# Side-chain changes in a nanobody designed against a DUF3221 domain

The target, a DUF3221 domain-containing protein from Chloroflexota: MALFLLLTTACGGGYTKDDVAGVKQVRGQIVGVVGRNIAEIELLTIRDDAGQEYIFTTEGFVEFTPSHLKEHQLFGQTVLVTYVERDGRLVAVEIGD

The starting nanobody (VHH), numbered sequentially along the chain: EVQLVESGGGQVETGGSLRLSCQASGSGFEKYIYAWFRQRPGKEREFVATIISKIDYITYGSSVKGRFTISRDNAKSTVYLQMNSLKPEDTAVYYCYALHLSGSSWGQGTQVTVSS

Modelled complex:
Amino acid sequence: MALFLLLTTACGGGYTKDDVAGVKQVRGQIVGVVGRNIAEIELLTIRDDAGQEYIFTTEGFVEFTPSHLKEHQLFGQTVLVTYVERDGRLVAVEIGD
Amino acid sequence: EVQLVESGGGQVETGGSLRLSCQASGSGFEKYIYAWFRQRPGKEREFVATIISKIDYITYGSSVKGRFTISRDNAKSTVYLQMNSLKPEDTAVYYCYALHLSGSSWGQGTQVTVSS
Repeated sequence: MALFLLLTTACGGGYTKDDVAGVKQVRGQIVGVVGRNIAEIELLTIRDDAGQEYIFTTEGFVEFTPSHLKEHQLFGQTVLVTYVERDGRLVAVEIGD
Repeated sequence: EVQLVESGGGQVETGGSLRLSCQASGSGFEKYIYAWFRQRPGKEREFVATIISKIDYITYGSSVKGRFTISRDNAKSTVYLQMNSLKPEDTAVYYCYALHLSGSSWGQGTQVTVSS
């Protein structure tokens, strides 16, 4: 009798944001950056590879300064944004390369 | 990478309360988004609650909203789930989950059993 060993890797055997309700992620090219101050971003606009634009704000420092994001924009470097929706706005909580 | 260990599970009667703890070890506790999930007997794992302390963002699954409260204590590197007004339907293994762009981690789970 052959034992069929179904090695079901736990589904989502990698990083997935969709399992945490309300936490979303998008990658895109930087379209615009408006600084709130030297450290914090007031507005970040990105465009994904389907052409959809996203306008984020922040509620504190997200480890990228406005100047750092403008540098990424200049060199055409995409960013990965983790965000939530709050009060009709998109709030970025993490930004990464 | 963070490692997570849940505790505080056990047996309790309907209407009772339990407080679960999720102790994180490793570097970078404060950078993670934390969540609780549960797996009821014969069911798929389901979302219970999440906390993003950087922006004071908390959400709950509809079946637990108003009865459960998620919180964290950064000094103790611990996430909590206060479970009040427990029902037999809350019987499950409860899992802590930590999420960051650099990776994610699951705890091993703690059993909660609510008796009639």

All structures, and every gain, loss or lack of effect described here, are computed estimates rather than measurements.

Trial 1. The change p.Leu99Glu replaces a CDR3 leucine that rests against Lys17 in a target loop. With the starting design as the baseline, it sharply lowers predicted affinity. No reliable binding arrangement emerges. Although glutamate could in principle pair with lysine, the leucine's nonpolar surface may matter more, and partly burying a charge is costly.

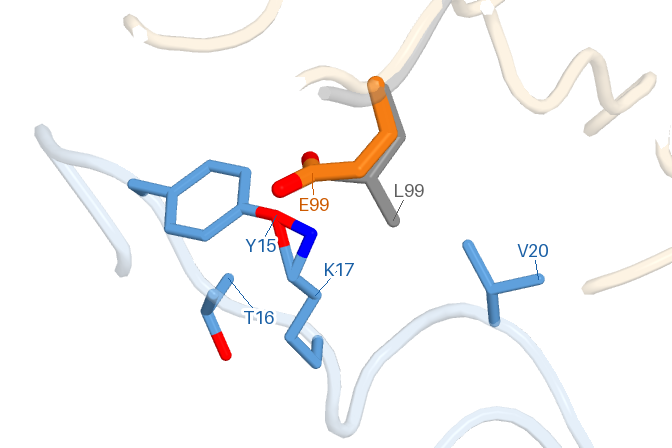
p.Leu99Glu laid onto the earlier design's pose near target Tyr15, Lys17 and Val20, with the old side chain gray, the new one orange and the target's residues blue. In every panel, a dashed line is a polar contact in that particular model; the text follows the consensus of the predictions, so the two can differ.

Trial 2. The change p.His100Arg alters a CDR3 histidine that lies against Glu94, on a target strand, and hydrogen-bonds to it. For this variant, predicted binding improves. Arg100 forms a salt bridge with Glu94, probably because arginine holds a full positive charge where histidine is mostly neutral. The change is carried forward.

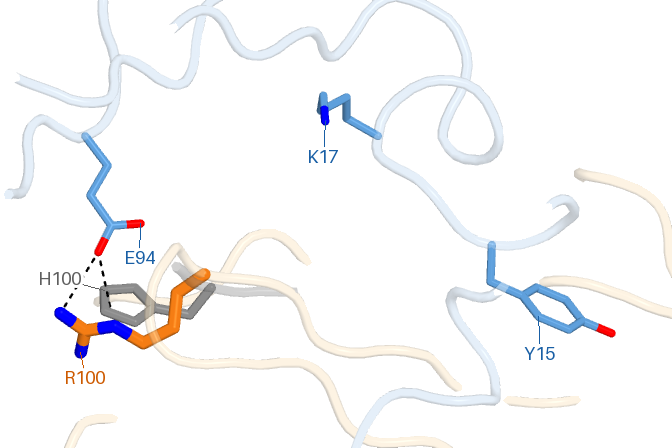
p.His100Arg with target Tyr15, Lys17 and Glu94.

Trial 3. The changes p.Lys54Ser and p.Thr59Ser both fall in CDR2, where Lys54 hydrogen-bonds to the backbone of target Phe61 and Thr59 grazes target Ala21. Together they are expected to improve binding. Ser54 only brushes target Glu59, Ser59 still grazes Ala21, and binder Lys31 gains a salt bridge with target Glu63. Removing one lysine may leave room for another to reach this acidic loop, but neither change can be credited alone. Both are kept.

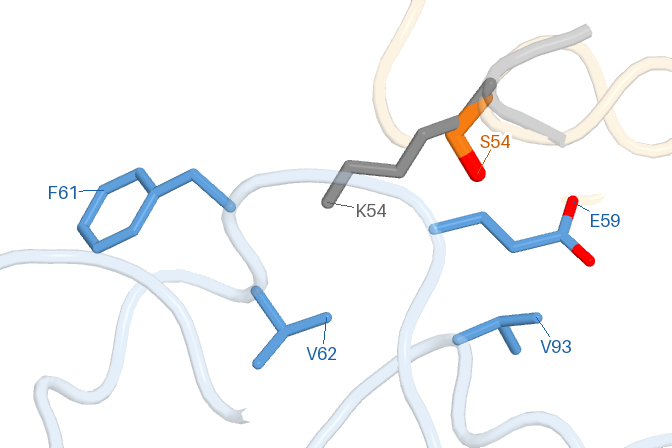
p.Lys54Ser with target Glu59, Phe61, Val62 and Val93.

Trial 4. The change p.Gly103Ser adds a side chain at a CDR3 position with no lasting target contact. Predicted binding afterwards is weaker. Ser103 makes no steady contact either, but the nanobody shifts on the target. The backbone of binder Leu101 gains a hydrogen bond to target Gln25, while binder Phe37, Ile55 and Leu101 lose their packing against target Asp19, Val91 and Leu80, respectively. Glycine may permit a loop shape that serine disfavors.

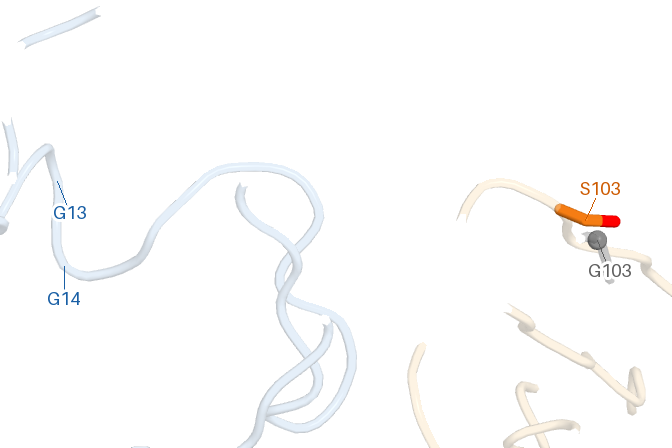
p.Gly103Ser with target Gly13 and Gly14.

Trial 5. The changes p.Ile55Phe in CDR2 and p.Ser104Asn in CDR3 are made together. Ile55 nestles against target Glu59, Arg86, Val91 and Val93 and forms a backbone hydrogen bond with Arg86, whereas Ser104 has no steady partner. Relative to the best design so far, the pair lowers predicted affinity. Phe55 keeps the packing and adds target Val84 but loses the hydrogen bond, and Asn104 remains unengaged. The ring may displace the backbone, although the two effects are not separated.

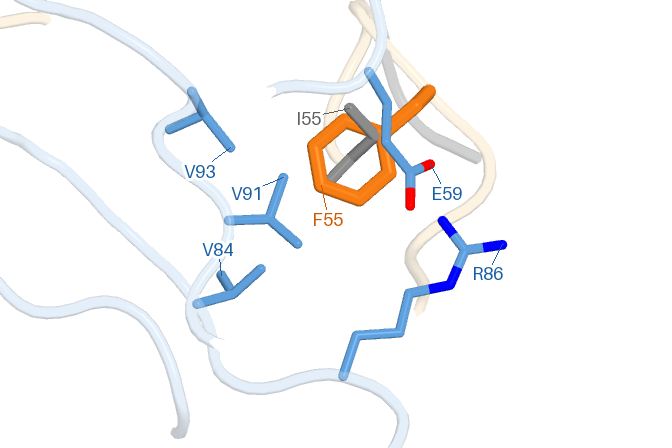
p.Ile55Phe with target Glu59, Val84, Arg86, Val91 and Val93.

Trial 6. The change p.Ile33Val shortens a CDR1 residue that touches target Val23, and p.Arg100Asn replaces the salt-bridge partner of target Glu94. For this double variant, predicted binding deteriorates greatly. The complex cannot be modelled with confidence. Asparagine lacks arginine's charge and reach, and valine offers less nonpolar surface than isoleucine, so either or both could be responsible.

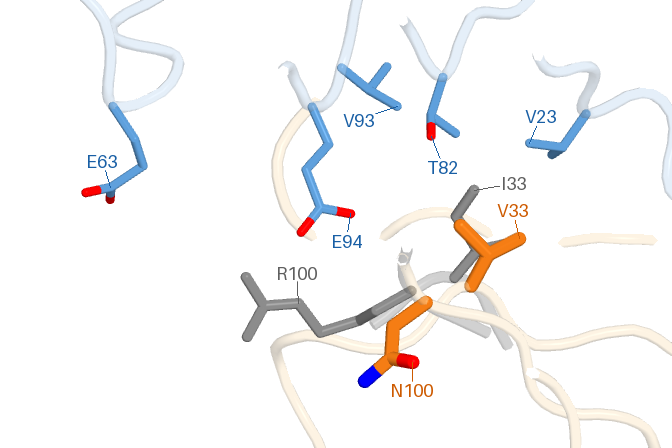
p.Arg100Asn and p.Ile33Val with target Val23, Glu63, Val93 and Glu94.

Trial 7. The change p.Ser53Pro affects a CDR2 serine that makes no persistent contact with the target. It is expected to improve binding. Pro53 also stays clear of the target, so contacts do not explain the gain. Proline restricts the backbone and may hold neighboring binder residues Ile52 and Ile55 in a suitable shape. The change joins the best design so far.

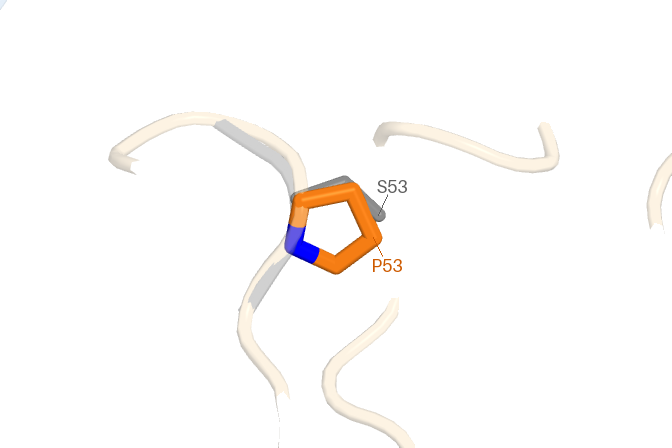
p.Ser53Pro, with no target residue close enough to be drawn.

Trial 8. The change p.Leu101Lys replaces a CDR3 leucine that sits against target strand residues Leu80, Glu94 and Ile95 and makes a backbone hydrogen bond with Glu94. Binding after the change is predicted to be weaker. Lys101 retains the Glu94 contacts and adds a salt bridge with target Glu63 and a hydrogen bond to the Ile95 backbone. However, it no longer packs against Leu80 or Ile95, and the new polar contacts apparently do not repay that hydrophobic loss.

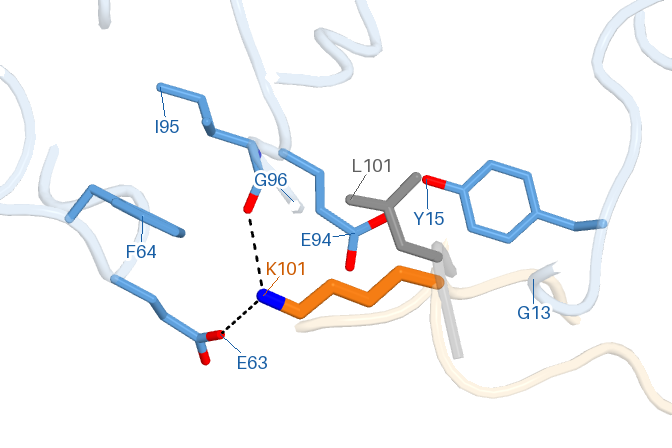
p.Leu101Lys with target Glu63, Phe64, Glu94, Ile95 and Gly96.

Trial 9. The change p.Ile52Met alters a CDR2 isoleucine in contact with Val93 on a target strand. Against the best design so far, it greatly lowers predicted affinity. Met52 still touches Val93, but binder Ile55 loses its backbone hydrogen bond with target Arg86. The compact, branched isoleucine probably braces the loop in a way that a longer, flexible chain cannot.

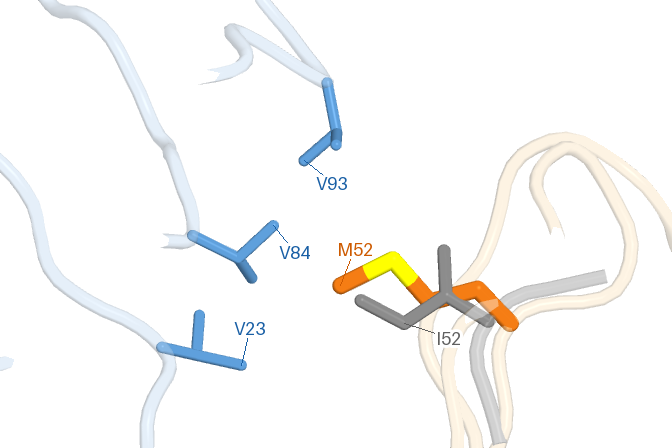
p.Ile52Met with target Val23, Val84 and Val93.

Trial 10. The changes p.Lys31Asp and p.Ile33Ser are both in CDR1, where Lys31 packs and forms a salt bridge with target Glu63, and Ile33 meets target Val23. For this variant, modelled binding deteriorates severely. No dependable pose is found. Aspartate would face a like charge and serine would give up a hydrophobic contact, but this trial cannot apportion the loss.

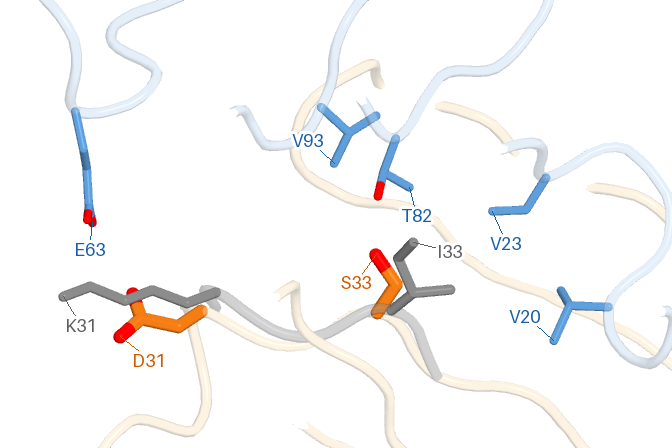
p.Ile33Ser and p.Lys31Asp laid onto the earlier design's pose near target Val20, Val23, Glu63 and Val93.

Trial 11. The change p.Ile52Lys returns to the CDR2 isoleucine that abuts target Val93. It is expected to weaken binding substantially. The nanobody can no longer be placed with confidence. Like methionine, lysine is long and unbranched, and it also brings a charge to a nonpolar contact, so the position seems to depend on both shape and hydrophobicity.

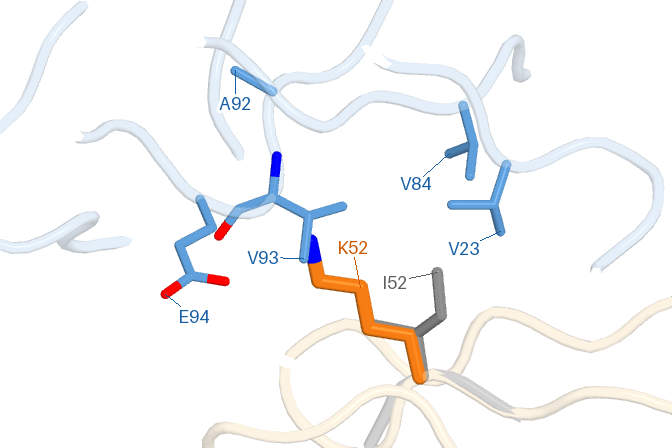
p.Ile52Lys laid onto the earlier design's pose near target Val23, Val84, Val93 and Glu94.

Trial 12. The change p.Ile55Asn replaces the CDR2 isoleucine that, in the best design so far, touches target Glu59 and Val93 and forms a backbone hydrogen bond with target Arg86. Predicted binding afterwards is much weaker. No convincing complex is obtained. Asparagine is close to isoleucine in size, which suggests that its polar amide is poorly suited to the valine-rich surface of these target strands.

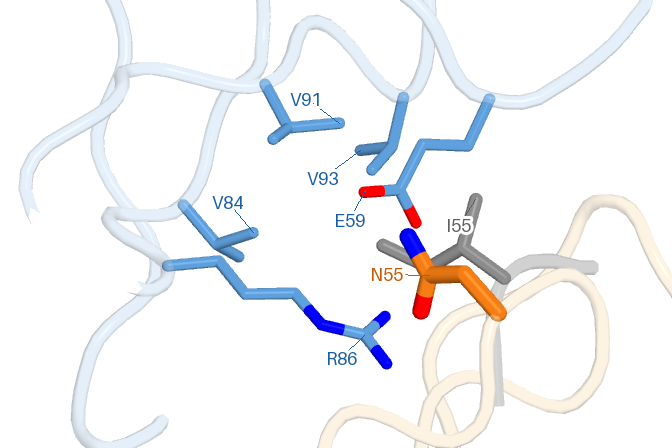
p.Ile55Asn with target Glu59, Val84, Arg86, Val91 and Val93.

Trial 13. The change p.Ala35Leu enlarges a CDR1 alanine that lies against Val20 in a target loop. Compared with the best design so far, it strongly lowers predicted affinity. The binder moves, Leu35 merely skims target Ala21, and binder Thr50 and Tyr97 both lose their hold on Val20. Alanine probably leaves a hollow for this valine, which leucine fills.

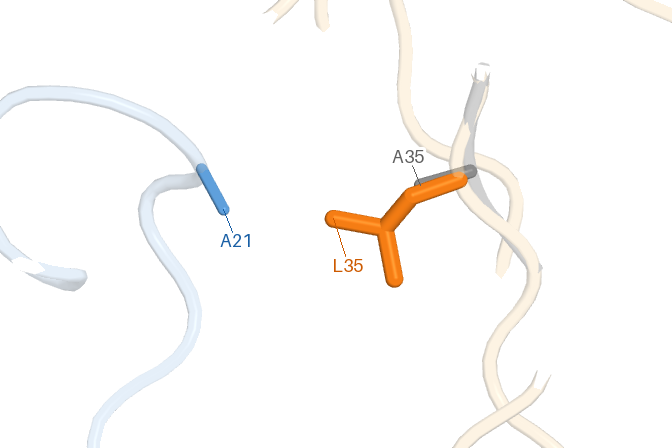
p.Ala35Leu near target Ala21, with the old binder laid onto the new pose.

Trial 14. The change p.Leu101Tyr puts an aromatic ring in place of the CDR3 leucine that contacts target Leu80, Glu94 and Ile95. For this variant, computed binding deteriorates sharply. Tyr101 keeps the packing and backbone hydrogen bond with Glu94 and reaches target Gly96 but, like lysine, gives up the packing against Leu80 and Ile95. This patch appears to suit a branched aliphatic side chain of moderate size.

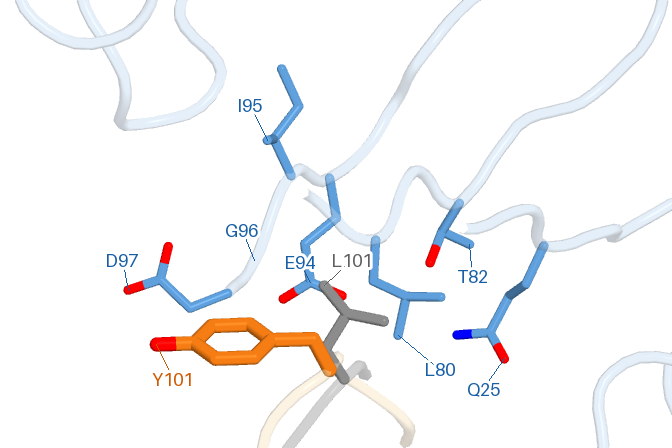
p.Leu101Tyr with target Leu80, Glu94, Ile95 and Gly96.

Trial 15. The change p.Tyr57Leu removes a CDR2 ring that leans on target strand residue Val84. It is expected to weaken binding. Leu57 touches target Arg86 instead, and binder Ile33 picks up a contact with target Val93. These gains seem not to replace the broad cover that tyrosine gives Val84.

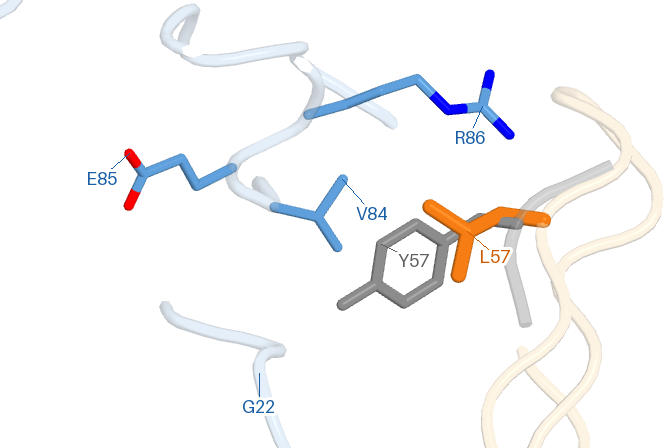
p.Tyr57Leu with target Gly22, Val84, Glu85 and Arg86.

Trial 16. The change p.Ser104Tyr enlarges a CDR3 serine that now makes only glancing contact with target Lys17. Binding after the change is predicted to be about the same. Tyr104 finds no steady partner, suggesting that this position lies at the rim of the interface, where extra bulk is tolerated but adds little. The change is not carried forward.

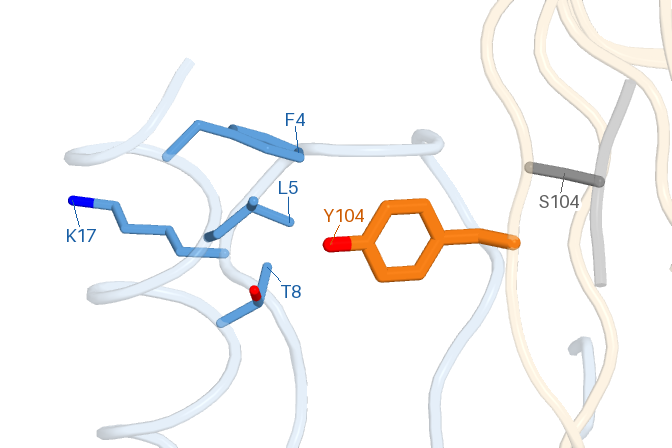
p.Ser104Tyr with target Phe4, Leu5, Thr8 and Lys17.

Trial 17. The change p.Lys31Asp, made on its own, reverses the charge of the CDR1 lysine paired with target Glu63. With the best design so far as the baseline, it lowers predicted affinity. Asp31 sits close to Glu63, so repulsion probably replaces the salt bridge. The loss is smaller than in trial 10, implying that p.Ile33Ser contributed there.

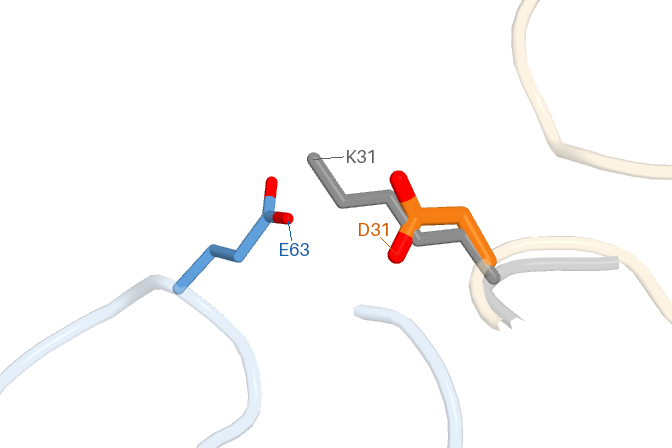
p.Lys31Asp with target Glu63.

The best design overall is that of trial 7, which carries p.Ser53Pro, p.Lys54Ser, p.Thr59Ser and p.His100Arg. It is predicted to bind far better than the starting design, and its interface is modelled with confidence.

Final sequence: EVQLVESGGGQVETGGSLRLSCQASGSGFEKYIYAWFRQRPGKEREFVATIIPSIDYISYGSSVKGRFTISRDNAKSTVYLQMNSLKPEDTAVYYCYALRLSGSSWGQGTQVTVSS

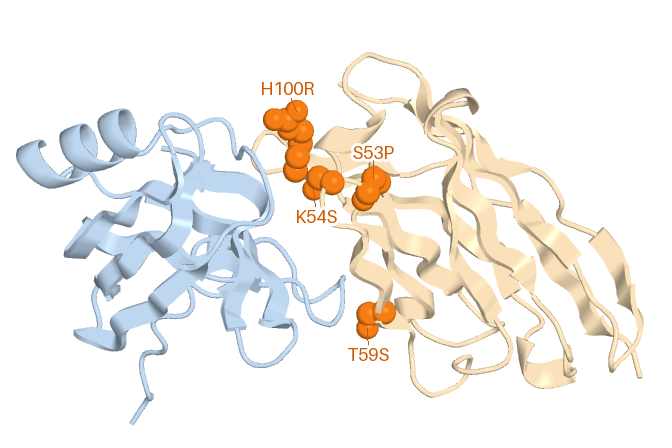
The final complex, with the target pale blue, the binder pale orange and the side chains that differ from the start shown as orange spheres.

For this target, the predictions favor closely fitted hydrophobic contacts supported by well-placed positive charges. Val20 in the target loop is best met by a small binder Ala35 alongside Phe37, Phe47, Thr50 and Tyr97, with binder Ile33 against target Val23. On the target strands, Val93 favors the branched side chains of binder Ile52 and Ile55, Val84 the ring of Tyr57, and Leu80 and Ile95 the aliphatic Leu101. Target Glu63 and Glu94 favor binder Lys31 and Arg100, respectively, while target Arg86 takes backbone hydrogen bonds from binder positions 55 and 56. Binder Pro53 and Gly103 are also preferred, probably for loop shape, whereas position 104 tolerates tyrosine.

The predictions argue against acidic residues at binder positions 31 and 99, added bulk at 35, long flexible chains at 52, and polar residues at 55 and probably 33. They also disfavor trading the hydrophobic fit at 101 for a ring or an extra salt bridge.